# Mutating a minibinder against an Enterobacterales prophage protein

The target is a prophage protein from Enterobacterales, or possibly one domain of it.

Target sequence: MRIYPVSAKRAAEIERLTHKSPIYVWQRLLTYLLDRHYGLTLNDTPFGDDDAIQECIDAGDALVDALNEVAEDCDLERTDNRGKSLQPVSPLLTPADIRNAQNAMGLEGSNNILIISGQSSARS

Starting binder sequence: PTQEEKNARIYGVKTLERNIPVARERIVRVRAAGDAFGLSQMQKLFDRYKLHPPEAIAYEARERAAQ

This is the structural model for those sequences.
Amino acid sequence: MRIYPVSAKRAAEIERLTHKSPIYVWQRLLTYLLDRHYGLTLNDTPFGDDDAIQECIDAGDALVDALNEVAEDCDLERTDNRGKSLQPVSPLLTPADIRNAQNAMGLEGSNNILIISGQSSARS
Amino acid sequence: PTQEEKNARIYGVKTLERNIPVARERIVRVRAAGDAFGLSQMQKLFDRYKLHPPEAIAYEARERAAQ
């Protein structure tokens, strides 16, 4: 049995695992979605506050629902429709947008899906 | 908790105060880049959540003066 801490590589892996918290997953995906679809950074929105993200998670919100509420409330416009259509299109994200973001950020694992899908089966 | 209770907590006074310094820096960069779309999007957020960095205030005053 070793009596000293693991190698630097092992320590970095442990640190990486602790950074896979639900907040981290939300931060990565929200950053991608806001930038790609709305031309915003995470810190342009209340989601730049970790406590705000944690509150959404604690409430059992799906990530897509939390972001779509902001998009609706603020009447945001999607960047990916600029110059392609002169007609109004929904400002809302779709399940495909979420899957694309997960693939782009390397967060498509089942645990990450659970983290962003909200609580659909909570029982007291 | 309800969605309204979550929104009130997220977008309350404390959240507004924490966002202002970050929003100020972003507005400067967006204006320097000439990104009218990005500025418009940020303005929508600031108006809805009552985030009024000085750069946004100066923009509104300039718009009124131009009338």
């Amino acid at each position: 049995m070793r009596i000293y801490p693991v190698s630097a590589k092992r320590a970095a892996e442990i640190e990486r695992l602790t950074h896979k918290s639900p907040i981290y997953v939300w931060q990565r995906l929200l950053t991608y979605l806001l930038d790609r679809h709305y031309g915003l950074t995470l810190n342009d929105t209340p989601f730049g506050d970790d406590d705000a993200i944690q509150e959404c998670i604690d409430a059992g919100d799906a990530l897509v629902d939390a972001l779509n509420e902001v998009a609706e409330d603020c009447d945001l416009e999607r960047t990916d429709n600029r110059g392609k259509s002169l007609q109004p299109v929904s400002p809302l994200l779709t399940p495909a947008d979420i899957r694309n973001a997960q693939n782009a950020m390397g967060l498509e694992g089942s645990n990450n899906i659970l983290i962003i899908s909200g609580q659909s089966s909570a029982r007291s | 908790p309800t969605q309204e209770e979550k929104n009130a907590r997220i977008y309350g006074v404390k959240t507004l105060e924490r966002n202002i310094p970050v929003a100020r820096e972003r507005i400067v960069r967006v204006r320097a880049a000439g990104d009218a779309f990005g500025l418009s999007q940020m303005q929508k957020l600031f108006d809805r959540y009552k985030l009024h960095p000085p750069e946004a205030i100066a923009y509104e005053a300039r718009e009124r003066a131009a009338q």

Every structure and binding outcome here comes from prediction, and none from measurement.

## Q41M

True or false: the binder mutation Q41M strengthens binding to the target. False; predicted binding gets weaker. Methionine removes a polar amide from helix 3, but neither design has a reliable placement on the target, so contacts cannot explain the loss. The starting design remains the current lead.

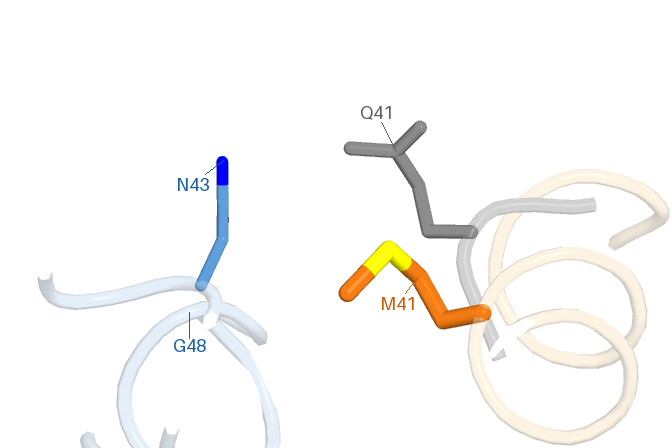
Q41M with target N43 and G48, the old binder overlaid on the new pose (old side chain gray, new orange, target residues blue). In every panel, a dashed line is a polar contact in that particular model; some don't hold up in repeat predictions, and the text doesn't count them.

## Y11S

Can the Y11S mutant out-bind the current lead? No, the prediction is a tie. Serine in this binder loop finds no lasting contact, and the current lead's uncertain placement leaves the tyrosine's role unknown. Y11 stays.

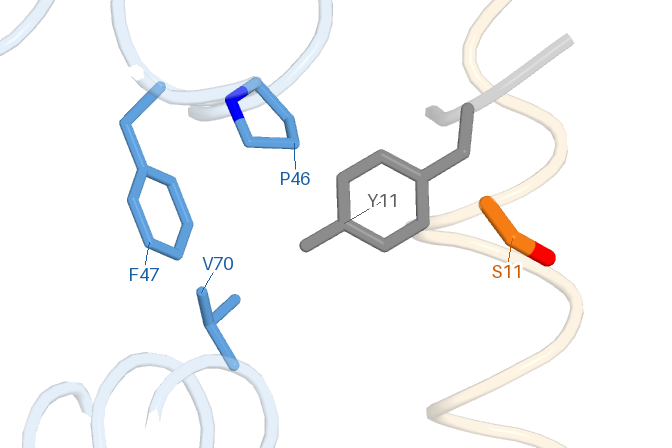
Y11S with target P46, F47 and V70.

## Q3K+V30L+R48K

What does Q3K+V30L+R48K do to the interaction? It tightens the predicted interaction, and this mutant becomes the current lead. Definite contacts now emerge: binder K3 in helix 1 forms a salt bridge with target D73, and K48 in helix 3 rests against target C74. L30 in helix 2 has no consistent partner. The lysines plausibly suit this acidic surface, but the gain cannot be assigned to any one mutation.

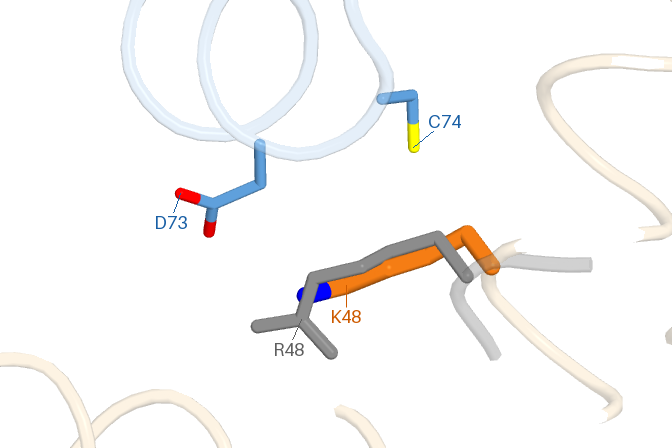
R48K with target D73 and C74.

## H52R

Is the effect of H52R on affinity positive, negative, or null? Null, as modelled. Neither side chain holds on to the target from this helix 3 position. Binder Q41 gains packing against target L76 without evident benefit, and H52 is kept.

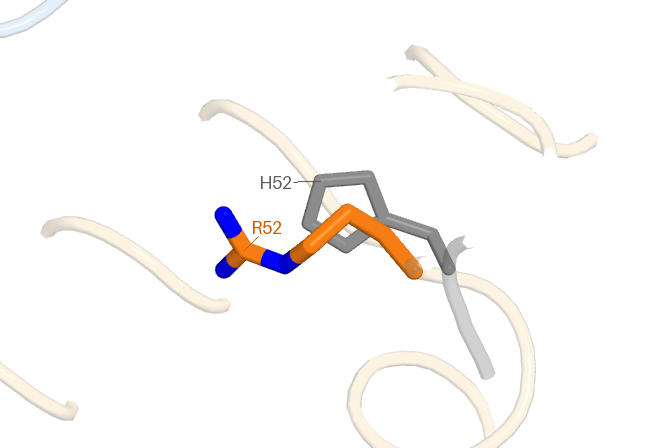
H52R, with no target residue near enough to show.

## N19S

Does N19S compromise recognition of the target? No, predicted recognition improves, and S19 is carried forward. In helix 2, asparagine grazes target N43, T45 and P46, while the smaller serine grazes only T45 and P46. More changes in helix 1: binder R9 gains packing on target A59 and takes over from K6 in bridging to target D61, and binder I10 meets target F47. The benefit may therefore come from a shift in how the binder sits.

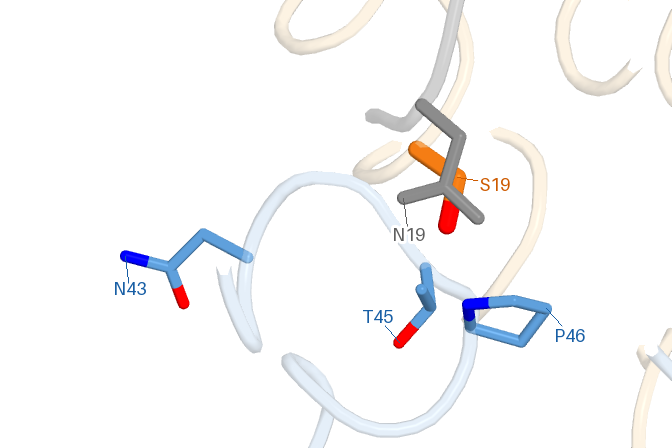
N19S with target N43, T45 and P46.

## P53L

True or false: P53L strengthens binding. True; predicted binding improves greatly, making this the current lead. Neither residue makes a lasting target contact, yet binder Y11 and H52 now hydrogen-bond to target D73, with Y11 also packing against it. Packing is lost between binder Q41 and target L40, and between binder K44 and target L76. Proline restricts the backbone, so replacing it may let helix 3 settle more favorably near target D73.

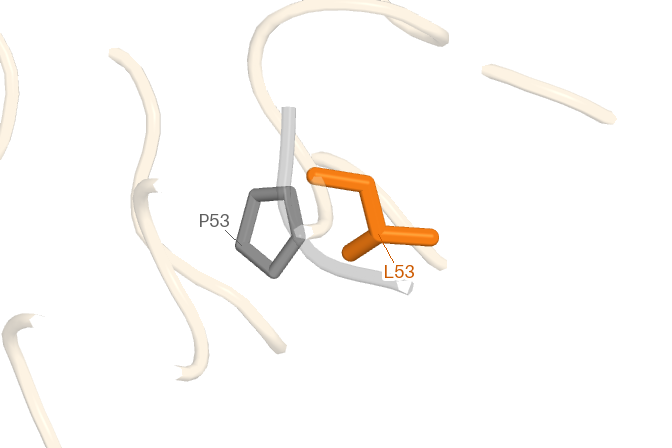
P53L, with no target residue near enough to show.

## K14N

Can the K14N mutant out-bind the current lead? No, it is expected to tie, and K14 stays. The helix 2 lysine forms salt bridges with target D49 and D51, whereas the shorter, neutral asparagine only brushes D49. Binder R18 also loses its hydrogen bond to the backbone of target N43. These polar contacts appear dispensable.

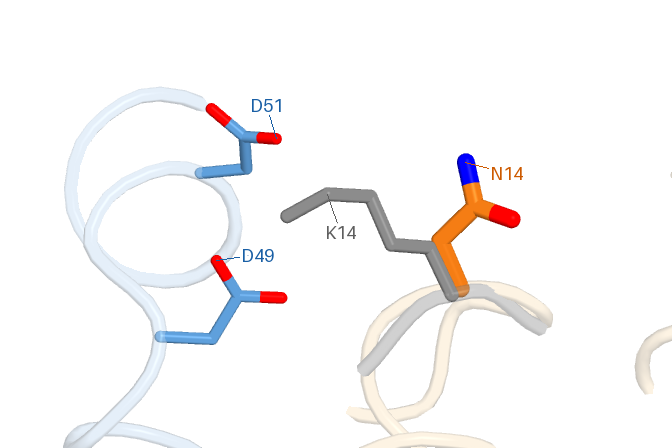
K14N with target D49 and D51.

## K6Q+I10V+Q41K

What does K6Q+I10V+Q41K do to the interaction? It loosens the predicted interaction sharply, leaving no dependable pose, and is dropped. In the current lead, binder K6 just skims target E69, while I10 nestles against target P46, F47, E69 and V70. Binder Q41 hydrogen-bonds to the backbone of target Y38 and E77 and lies against L76 and E77. Valine shortens a hydrophobic side chain, and lysine replaces a neutral amide with a charge. Either could hurt, but the mutations' effects cannot be separated.

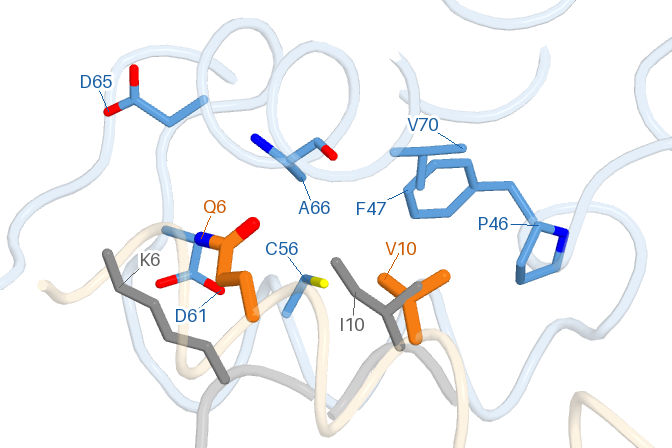
I10V and K6Q, overlaid on the earlier pose, with target P46, F47, C56, D61, D65, A66 and V70.

## K6F+N7R+L51E

Is the effect of K6F+N7R+L51E on affinity positive, negative, or null? The computed effect is null, so the current lead stands. Binder K6 and N7 in helix 1 scarcely reach target E69. F6 spreads over target D61, D65, A66 and E69, and R7 forms salt bridges with target E69 and D73. Binder position 51 stays unengaged, while I10 loses target V70. Extra contacts do not necessarily make a better design.

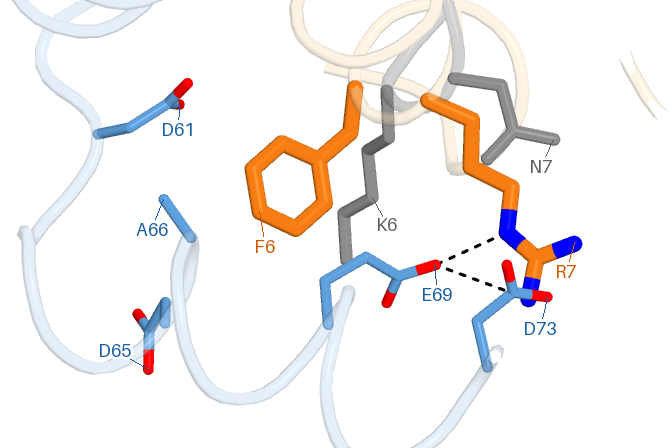
K6F and N7R with target D61, D65, A66, E69 and D73.

## K3R

Does K3R compromise recognition? No, modelled recognition is unaffected. Both lysine and arginine form a salt bridge from helix 1 to target E69, so either positive group seems to serve. K3 is kept.

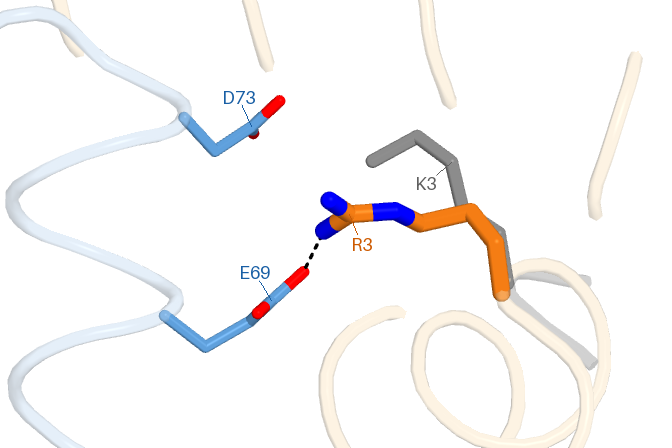
K3R with target E69 and D73.

## R9L

True or false: R9L strengthens binding. False; predicted binding is essentially unchanged, and R9 stays. Leucine keeps the arginine's packing against target E55 and A59 but gives up C56 and the salt bridge to D61. A nonpolar side chain apparently suffices at this point on helix 1.

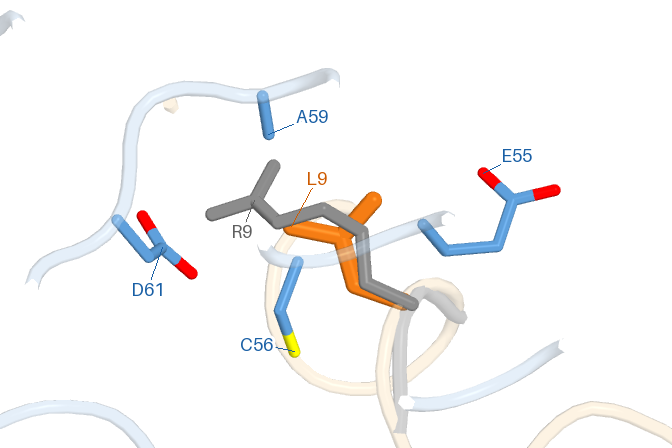
R9L with target E55, C56, A59 and D61.

## K48R

Can the K48R mutant out-bind the current lead? No, the two tie in prediction, and K48 remains. Both residues lie against target D73 and C74 and hydrogen-bond to the D73 backbone. Arginine adds a salt bridge with D73, perhaps offset by the cost of pulling charged groups out of water.

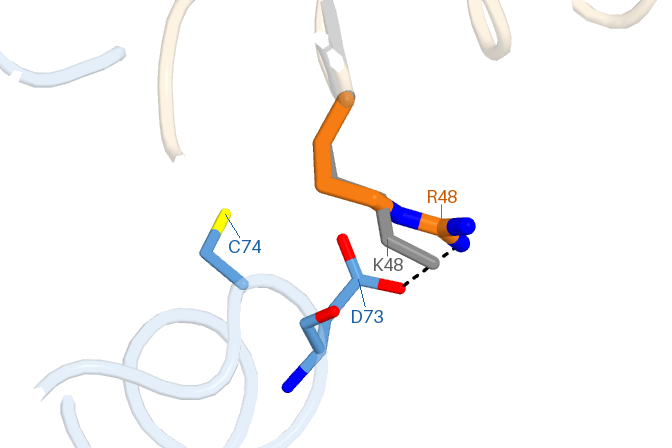
K48R with target D73 and C74.

## R18H

What does R18H do to the interaction? Nothing notable; the modelled interaction holds. Arginine reaches from helix 2 to hydrogen-bond with the backbone of target N43 and T45 and to rest on G48. The shorter histidine keeps none of this, suggesting those contacts add little. R18 stays.

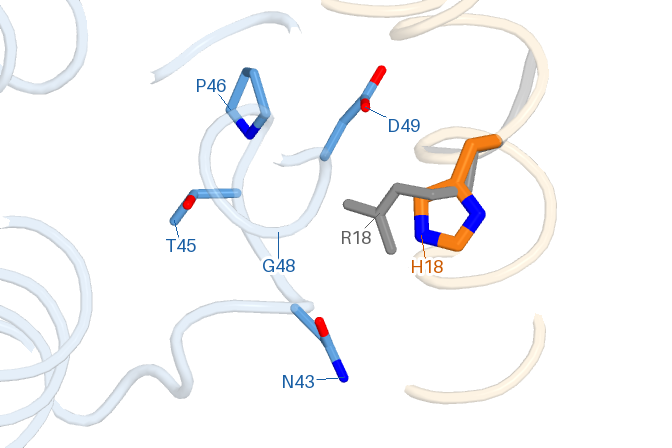
R18H with target N43, T45, P46, G48 and D49.

## L30V

Is the effect of L30V on affinity positive, negative, or null? Null, by prediction, and L30 is retained. Neither residue engages the target steadily, though binder V22 gains packing on target N43. Since restoring the starting valine costs nothing evident, the earlier gain more likely came from Q3K, R48K or both.

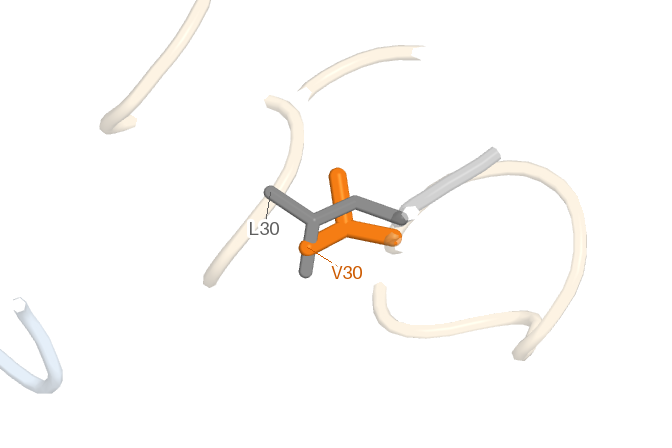
L30V, with no target residue near enough to show.

## R9K+S19D+V22L

Does R9K+S19D+V22L compromise recognition? No, predicted recognition is about the same, and the current lead stands. Binder K9 preserves arginine's packing and its salt bridge with target D61, while binder positions 19 and 22 still only skim the surface. Binder I10 loses target F47 and E69, and R18 trades a backbone hydrogen bond with target N43 for one with G48.

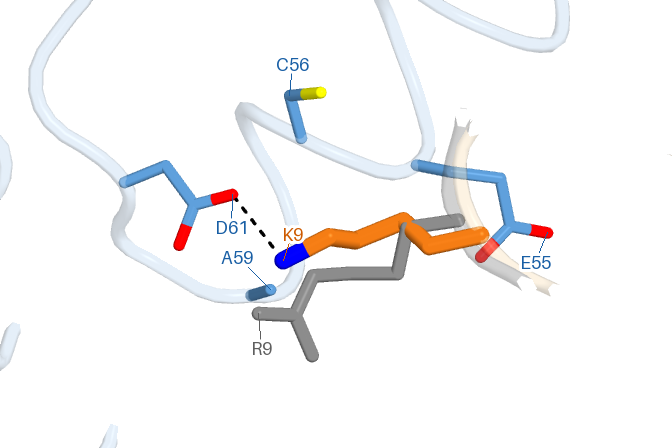
R9K with target E55, C56, A59 and D61.

## L45M

True or false: L45M strengthens binding. False; computed binding hardly moves, and L45 stays. This helix 3 leucine sits on a hydrophobic patch formed by target L40, C74 and L76. Methionine covers the same patch and also reaches T45, so either nonpolar side chain seems to fit.

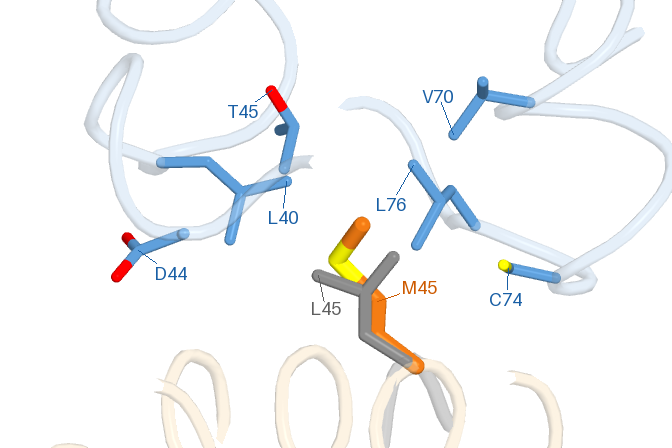
L45M with target L40, T45, C74, L76 and their neighbors.

## Y11H

Can the Y11H mutant out-bind the current lead? No, it is predicted to fall short, and Y11 is kept. Histidine still rests on target P46 but loses tyrosine's packing and hydrogen bond with D73, probably for lack of reach. New packing of binder I10 on target C56 does not compensate. Y11S may have been harmless because the starting design had no settled pose to disturb.

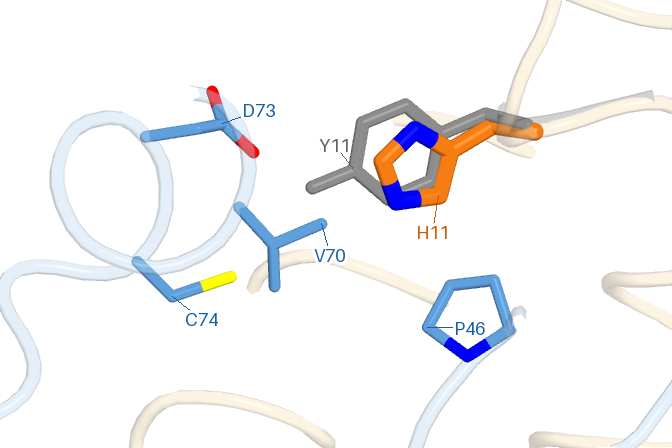
Y11H with target P46, V70, D73 and C74.

## I10E

What does I10E do to the interaction? Nothing notable in the prediction, and I10 stays. Glutamate keeps target F47, loses packing on P46, E69 and V70, and brings a like charge close to E69. Binder K3 loses its salt bridge with target E69, while R9 gains packing on target D61. The contacts do not explain why this is tolerated.

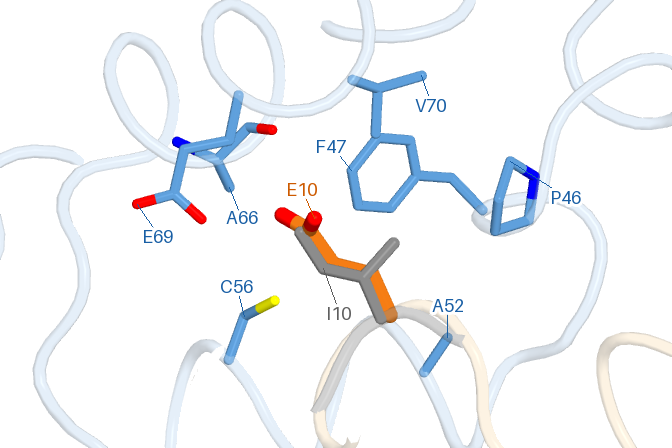
I10E with target P46, F47, E69, V70 and their neighbors.

## What does this target want from a binder?

The best design overall carries Q3K+N19S+V30L+R48K+P53L and is predicted to bind far better than the start, with a confidently modelled interface.

Final binder sequence: PTKEEKNARIYGVKTLERSIPVARERIVRLRAAGDAFGLSQMQKLFDKYKLHLPEAIAYEARERAAQ

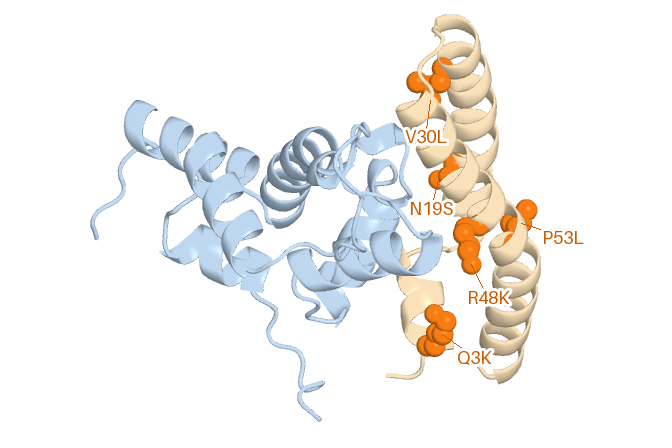
The final complex, with the target pale blue, the binder pale orange and side chains that differ from the start as orange spheres.

The predictions favor a binder that engages target D73 and its surroundings, with tyrosine at position 11 spanning target P46 and D73, lysine or arginine at 48, and H52 adding a hydrogen bond. They also favor leucine over proline at binder position 53 and serine over asparagine at 19, both apparently acting indirectly.

Along helix 3, the favored design has glutamine at 41 for the target's backbone and leucine or methionine at 45 for its hydrophobic patch. Binder T15, R26, F37, M42, K44 and Y49 also line the interface, but their importance is untested. Positive side chains complement this acidic target, although those at binder positions 9, 14 and 18 are individually replaceable, and added salt bridges at 7 or 48 bring no predicted gain.

The predictions argue against histidine at 11, against K6Q+I10V+Q41K and, on evidence from uncertain poses, against methionine at 41. Because binder positions 6 and 10 tolerate other substitutions, Q41 looks the most prudent of that trio to preserve, though Q41K is never tested alone.